The target is rhamnose mutarotase.

Target sequence: MPASQPKRVCQIVKLKPESEAEYKQVHAAVWPGVLAAIERAHIVDYSIHYYSPLHLLIANFKYVGNDYEKDMKSVADDPDTQRWWKLTDGMQESFIEGATGSGKDIPWWQELEEVFRFEGQRYSSSD

Starting minibinder sequence: VKLENFNAALVEGRARIGITGAILAEKIADMSPAQMKERRRLSLLGFEKKDPAVLERLLELYRQ

Co-folded model of the target and the binder:
């Protein structure tokens, strides 16, 4: 049913090259409080990929909740997440002019347009 | 003698002093603004120069 499809978010930010190893290292053991905040916000299948030639971090996740704005605010208000973002913001550089950090009015991560999705389920045999 | 890969050497050096994973993240998050500024400075300098002396200074900062 297309009307019940999860929201997908794909976002990019630059990684400072001198922070690459540190970034990967801290993400191998993300704090439980940060993971809990993500889970409480109904975020699933969260991944971050790195493309080194462009120093590009690519975050992708599904949102399966009912109120995206409220859930994203709950993430931004989480104290463990705020501590985590102070750590990771310093390793990154935003593509967005005027951005000063995560969880603020000007977004830190640049959202990308979805141009294709296939989940492997079919709603109609006419296709 | 320059390091072949500063980032890899830093990971290995931090591991030798017991600072990896969640401990690393806690160490950075607990740094004062002055320590955070120095960490960023040494990280960039070490990455650019691939200098073992800069690596040692940065490891000293993590030991505190």
């Amino acid at each position: 049913m297309p009307a019940s499809q999860p929201k997908r978010v794909c976002q990019i930010v630059k990684l400072k090259p001198e922070s690459e190893a540190e970034y990967k290292q801290v993400h191998a053991a993300v704090w439980p409080g940060v993971l809990a905040a993500i889970e409480r916000a109904h975020i699933v299948d969260y991944s971050i990929h790195y493309y080194s030639p462009l120093h590009l971090l690519i975050a992708n996740f599904k949102y399966v909740g009912n109120d995206y704005e409220k859930d994203m605010k709950s993430v931004a208000d989480d104290p463990d997440t705020q501590r985590w973002w102070k750590l990771t913001d310093g390793m990154q550089e935003s593509f967005i002019e005027g951005a000063t950090g995560s969880g603020k009015d000007i977004p830190w991560w640049q959202e990308l347009e979805e141009v294709f999705r296939f989940e492997g389920q079919r709603y109609s045999s006419s296709d | 003698v320059k390091l072949e890969n500063f980032n890899a050497a830093l990971v290995e050096g931090r591991a030798r002093i017991g600072i990896t994973g969640a401990i690393l993240a806690e160490k950075i998050a607990d740094m004062s603004p002055a320590q955070m500024k120095e960490r960023r400075r040494l990280s960039l300098l070490g990455f650019e120069k691939k200098d073992p002396a800069v690596l040692e200074r940065l490891l000293e900062l993590y030991r505190q």

Every structure and outcome here is computed, with each verdict coming from a prediction of the interface and none from an experiment.

What happens with G21→P, in the binder's second helix? The glycine only grazes target residues Q25, V26 and A29.

Result: The predicted effect is negative. The candidate has no reliable placement on the target, so contacts cannot explain the drop. The starting sequence remains the parent, the best design so far, from which each new candidate is made.

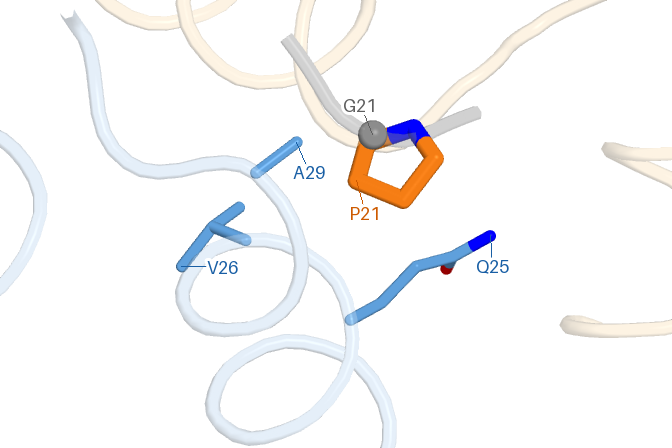
G21→P laid onto the parent's pose near target Q25, V26 and A29, with the old side chain gray, the new one orange and target residues blue. These views use one predicted model apiece and draw its polar contacts as dashes; the text goes by what most predictions agree on, which may be fewer bonds.

Does it matter which positive residue faces target E22? In the binder's third helix, R39→K replaces an arginine that forms a salt bridge with that glutamate.

Result: The modelled interface improves greatly, and this candidate becomes the parent. K39 makes the same salt bridge, so the pairing alone does not explain the gain. Lysine's compact charged tip may fit here more easily than arginine's broad one.

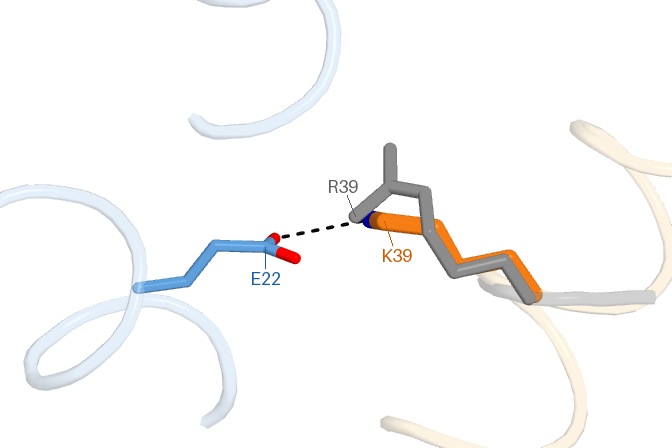
R39→K beside target E22.

How does the binder respond to E26→S together with Y62→R? Its E26 rests against target W31 and forms a salt bridge with target R83, while Y62, in the fourth helix, hydrogen bonds to target E22.

Result: The candidate scores far below the parent, and its binding position is uncertain. Serine lacks the charge for a salt bridge, and arginine may not reproduce the tyrosine's geometry. Either substitution could be responsible.

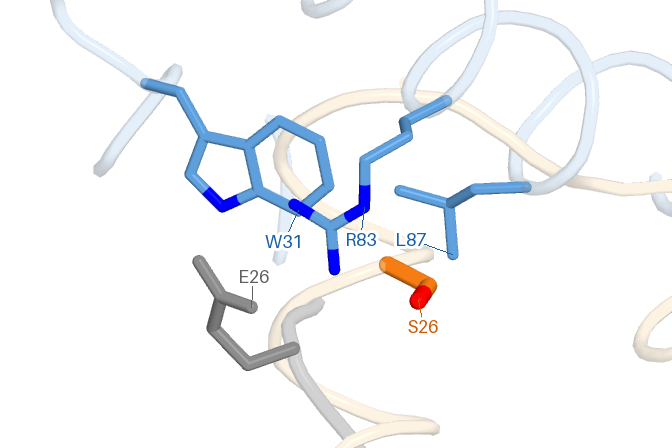
E26→S laid onto the parent's pose, with target W31, R83 and L87.

What does G21→P do now that the binder carries K39? In this parent, the glycine brushes target Q25 and A29.

Result: The modelled interaction gets stronger, and the proline is kept. P21 sits against target A28. Elsewhere, binder L24 gains contact with target E22, while binder R14 loses a salt bridge to it. Proline may supply a small nonpolar surface and a stiffer backbone, but its opposite outcomes in two parents show that its value depends on the surrounding sequence.

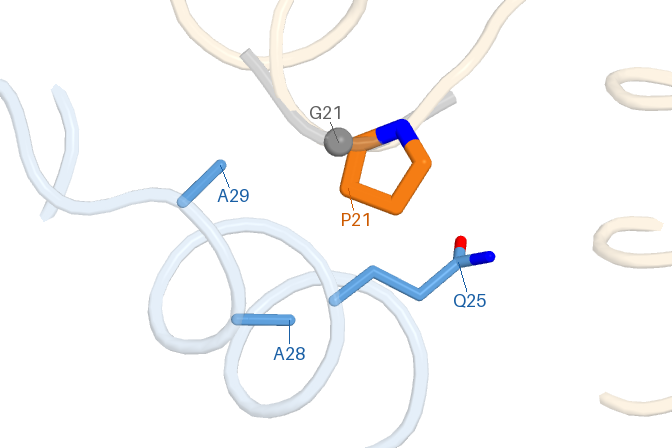
G21→P with target Q25, A28 and A29.

What comes of combining A25→W and F47→R? In the second helix, binder A25 nestles against target V26 and W31. In the third, F47 lies on target P17 and E18.

Result: The modelled interface deteriorates sharply, leaving no dependable arrangement of the two proteins. Tryptophan may be too large for the alanine's space, and arginine trades an aromatic ring for a flexible, charged chain. Their effects cannot be separated here.

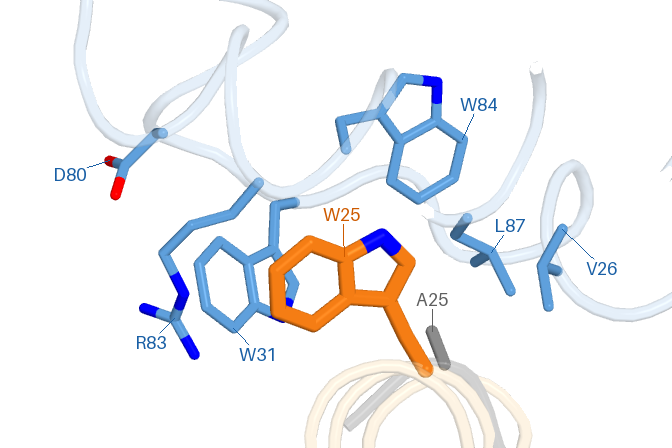
A25→W among target V26, W31, R83, W84 and L87.

And what about A25→I, paired with N7→Y? Binder A25 touches target V26 and W31, while N7, in the first helix, hydrogen bonds to the backbone of target P17 and contacts target A21.

Result: This pair is expected to reduce affinity greatly, and the prediction does not settle on a complex. Isoleucine branches close to the backbone and could crowd the site, while tyrosine is unlikely to place a hydrogen bond where the short asparagine does.

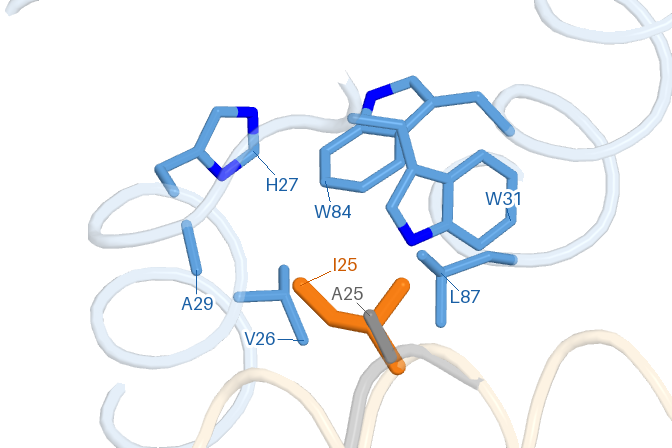
A25→I laid onto the parent's pose, near target V26, W31, W84 and L87.

How do K39→A and F47→Y fare together? Both are in the binder's third helix, where K39 pairs with target E22 and F47 covers target P17 and E18.

Result: The predicted effect is strongly negative. There is no trustworthy structure from which to read new contacts. Alanine cannot form the salt bridge, which is a plausible cause, but this candidate does not reveal what the tyrosine contributes.

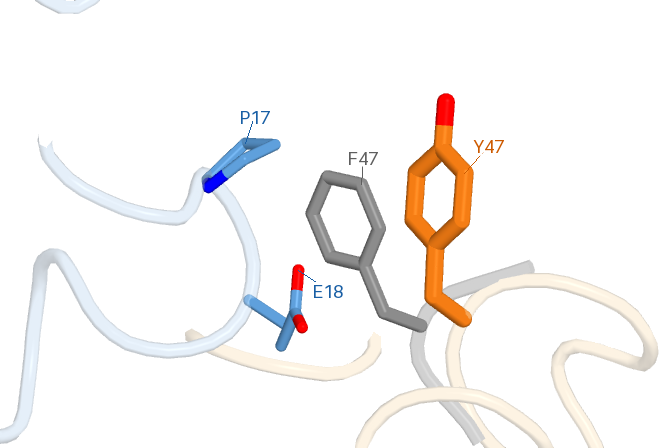
F47→Y laid onto the parent's pose, beside target P17 and E18.

What if K39→R is combined with S43→A? The binder's lysine bridges to target E22, and its serine, one helical turn along, touches target E18.

Result: The modelled interaction gets much weaker, with the binder's placement unresolved. That agrees with the earlier preference for lysine over arginine at position 39, although losing the serine's hydroxyl may also count.

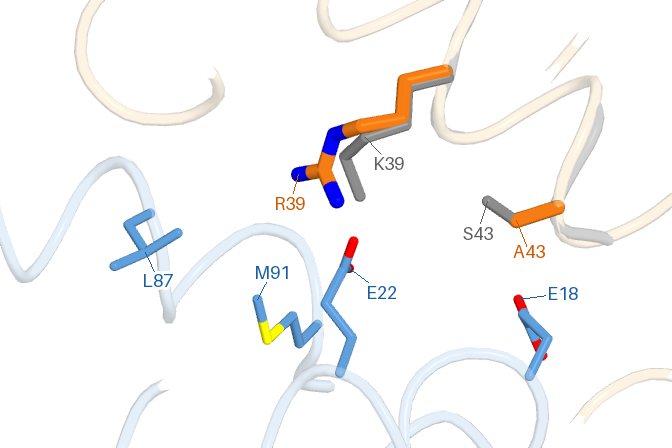
K39→R and S43→A laid onto the parent's pose, with target E18, E22, L87 and M91.

What does R40→Q do alone? This arginine in the binder's third helix lies close to target K16, another positive charge, and glutamine is neutral.

Result: The candidate scores far below the parent. Q40 makes no consistent contact with the target. Removing a repulsion would ordinarily be expected to help, so the contacts do not explain this outcome.

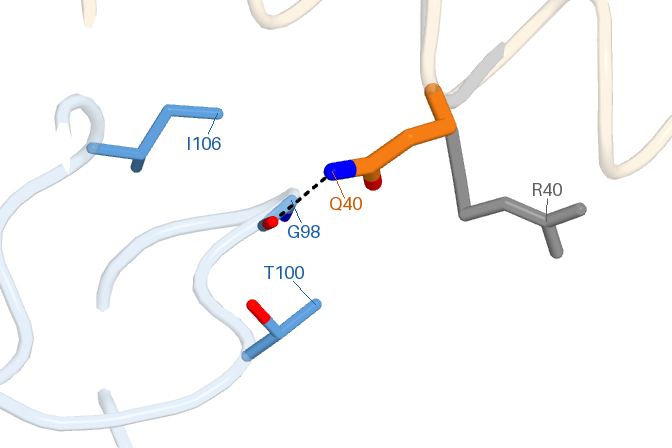
R40→Q with the parent binder laid onto the candidate's pose, near target G98, T100 and I106.

Where do P21→M and F47→K lead? Both swap a ring for a flexible chain: binder P21 meets target A28, and binder F47 meets target P17 and E18.

Result: A large reduction in affinity is expected, and the complex is too uncertain to interpret. The binder may miss the proline's rigidity, the phenylalanine's flat surface, or both.

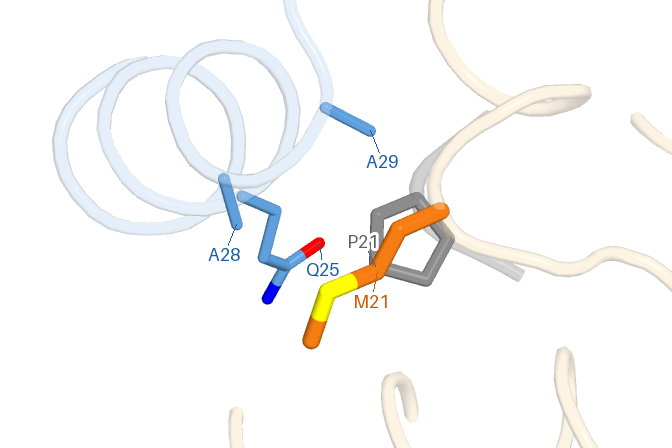
P21→M with target Q25, A28 and A29.

How about R40→V with F47→N? In the parent, R40 is near the like charge of target K16, and F47 leans on target P17 and E18.

Result: The modelled interface deteriorates severely, and no clear binding mode emerges. Asparagine offers much less packing surface than an aromatic ring. Still, replacing R40 has already been costly without any second change, so position 47 need not be the cause.

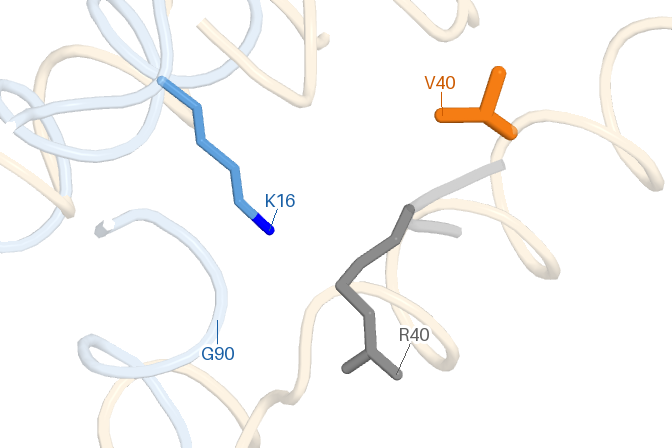
R40→V laid onto the parent's pose, near target K16 and G90.

What follows from A29→K and D30→G, neighbours in the binder's second helix? A29 touches target W31 and R83, and D30 forms a salt bridge with that same arginine.

Result: The predicted effect is negative and large, with no convincing placement for the binder. Together the substitutions remove a negative charge and add a positive one near target R83, which is probably unfavorable. Glycine may also loosen the helix.

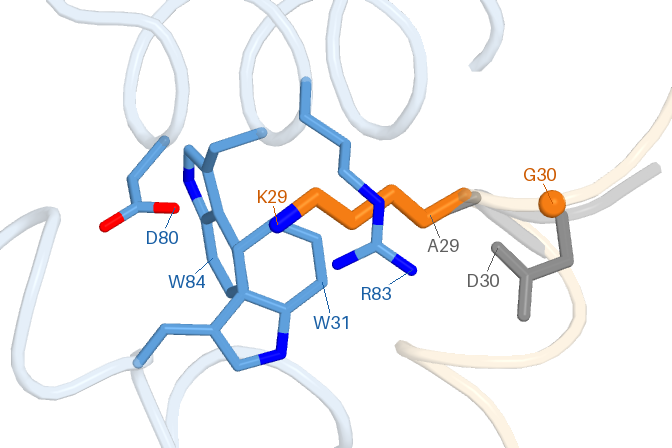
A29→K and D30→G laid onto the parent's pose, with target W31, D80, R83 and W84.

How does the same helix take A25→M and I28→K? Binder A25 contacts target V26 and W31, while I28 lies against target E22 and L87.

Result: The modelled interaction weakens greatly, and the new contacts cannot be assigned. Lysine may be a poor partner for the nonpolar target L87. Methionine, like tryptophan and isoleucine, may overfill position 25, though none of these is tested alone.

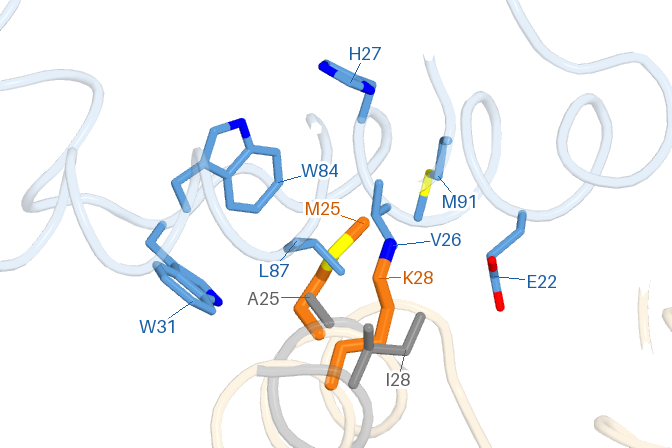
A25→M and I28→K laid onto the parent's pose, among target E22, V26, W31, W84 and L87.

What is the effect of V11→Q, in the binder's first helix? The valine rests against target Q25.

Result: This candidate scores below the parent. Q11 still touches target Q25, but gains no hydrogen bond to it. A longer, polar side chain may cost more to hold in place while offering nothing extra.

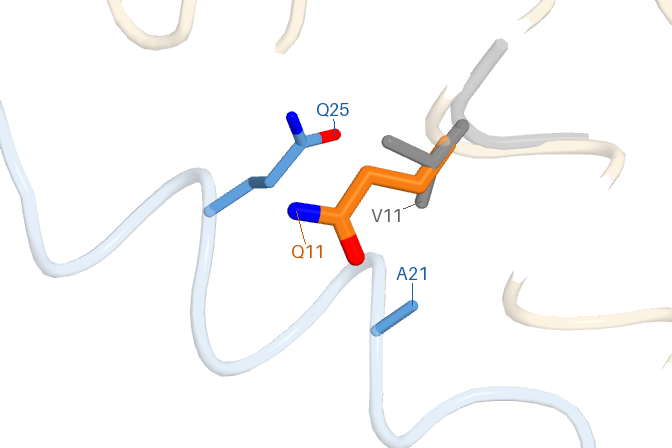
V11→Q with target A21 and Q25.

What happens when R14→L accompanies F47→Y? Binder R14, in the first helix, hydrogen bonds to target Q25, and F47 sits on target P17 and E18.

Result: The pair is expected to enhance affinity greatly, and both substitutions pass into the parent. L14 has no lasting target contact, while Y47 keeps both of the phenylalanine's partners. Binder N7 gains contact with target E20 and a hydrogen bond to the backbone of target A21, and binder L10 now touches A21 too.

The first helix may be settling more closely onto the target, but neither substitution can take sole credit. Since tyrosine is acceptable here, K39→A looks the likelier problem in the earlier candidate containing F47→Y.

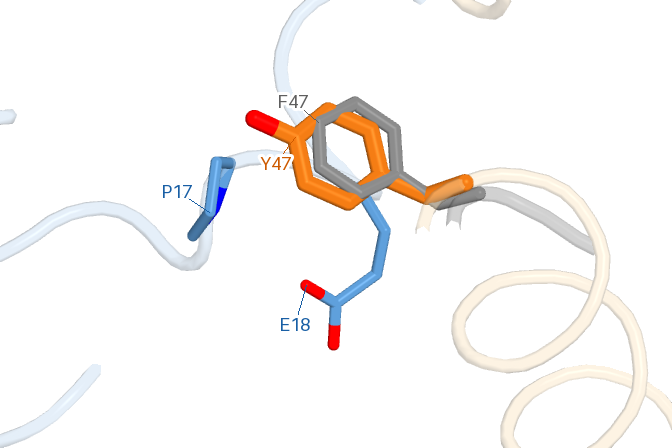
F47→Y beside target P17 and E18.

What do F6→S and L44→I change around target E18? Binder F6, in the first helix, makes only glancing contact with it, while L44, in the third, presses against it.

Result: The modelled interface deteriorates greatly. I44 still meets target E18, but S6 has no stable target contact. Binder N7 loses its hydrogen bond to the backbone of target P17, and binder V11 loses contact with target A21. These losses suggest that the first helix shifts, though either substitution could be behind it.

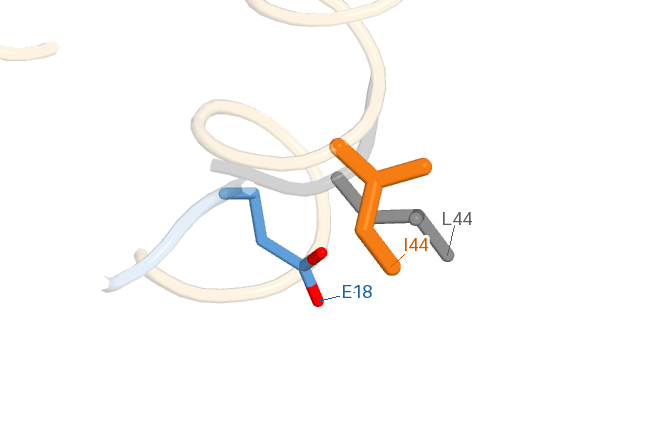
L44→I beside target E18.

How do two charged residues, L44→K and L45→E, affect the binder's third helix? L44 lies against target E18, whereas L45 has no regular contact with the target.

Result: The predicted effect is positive, and both are kept. K44 only skims target E18, and E45 finds no steady partner on the target. The contacts do not explain the gain, although charged side chains may suit these positions if they face the solvent.

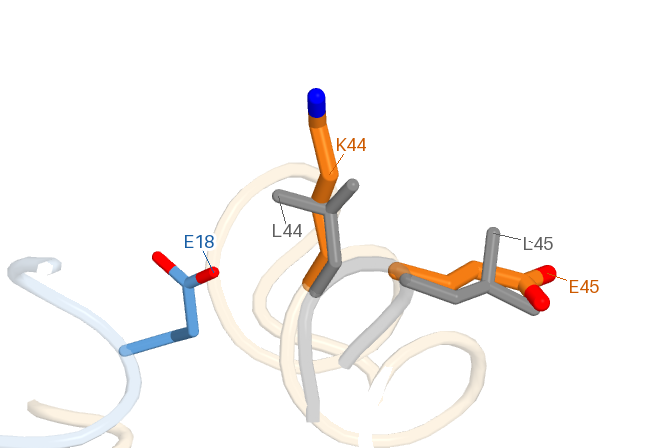
L44→K and L45→E with target E18.

This candidate is the best design overall. It carries R14→L, G21→P, R39→K, L44→K, L45→E and F47→Y, scores far above the starting minibinder, and has a confidently predicted interface.

Final sequence: VKLENFNAALVEGLARIGITPAILAEKIADMSPAQMKEKRRLSKEGYEKKDPAVLERLLELYRQ

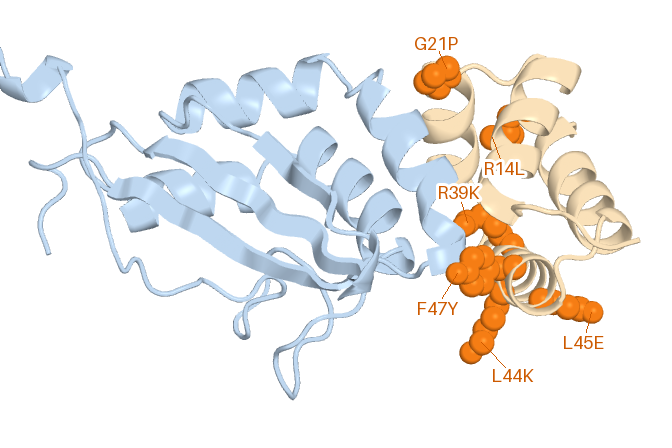
The whole final complex, with the target pale blue, the binder pale orange and the side chains that differ from the start as orange spheres.

So what does this target want from a binder? The predictions favor complementary charges at two sites. Target E22 takes a salt bridge from binder position 39, where lysine is strongly preferred to arginine, and a hydrogen bond from binder Y62. Target R83 pairs with the acidic binder residues E26 and D30.

The favored second helix also presents a nonpolar face. Binder L24 and I28 reach target V26 and L87 respectively, the small A25 and A29 fit against target W31, and P21 meets target A28, helping once K39 is present. Along target P17 to A21, the predictions favor an aromatic ring at binder position 47, a small serine at 43, leucine at 10, and asparagine at 7 to hydrogen bond with the backbone. Binder position 14 can do without its hydrogen bond, and positions 44 and 45 accept lysine and glutamate together.

The clearest binder substitutions to avoid are R40→Q and V11→Q, each predicted to be unfavorable alone. The predictions also argue against bulk at 25, lysine at 28 or 29, losing the aromatic rings at 6 or 47, and removing the salt bridges, though those cautions all rest on paired substitutions.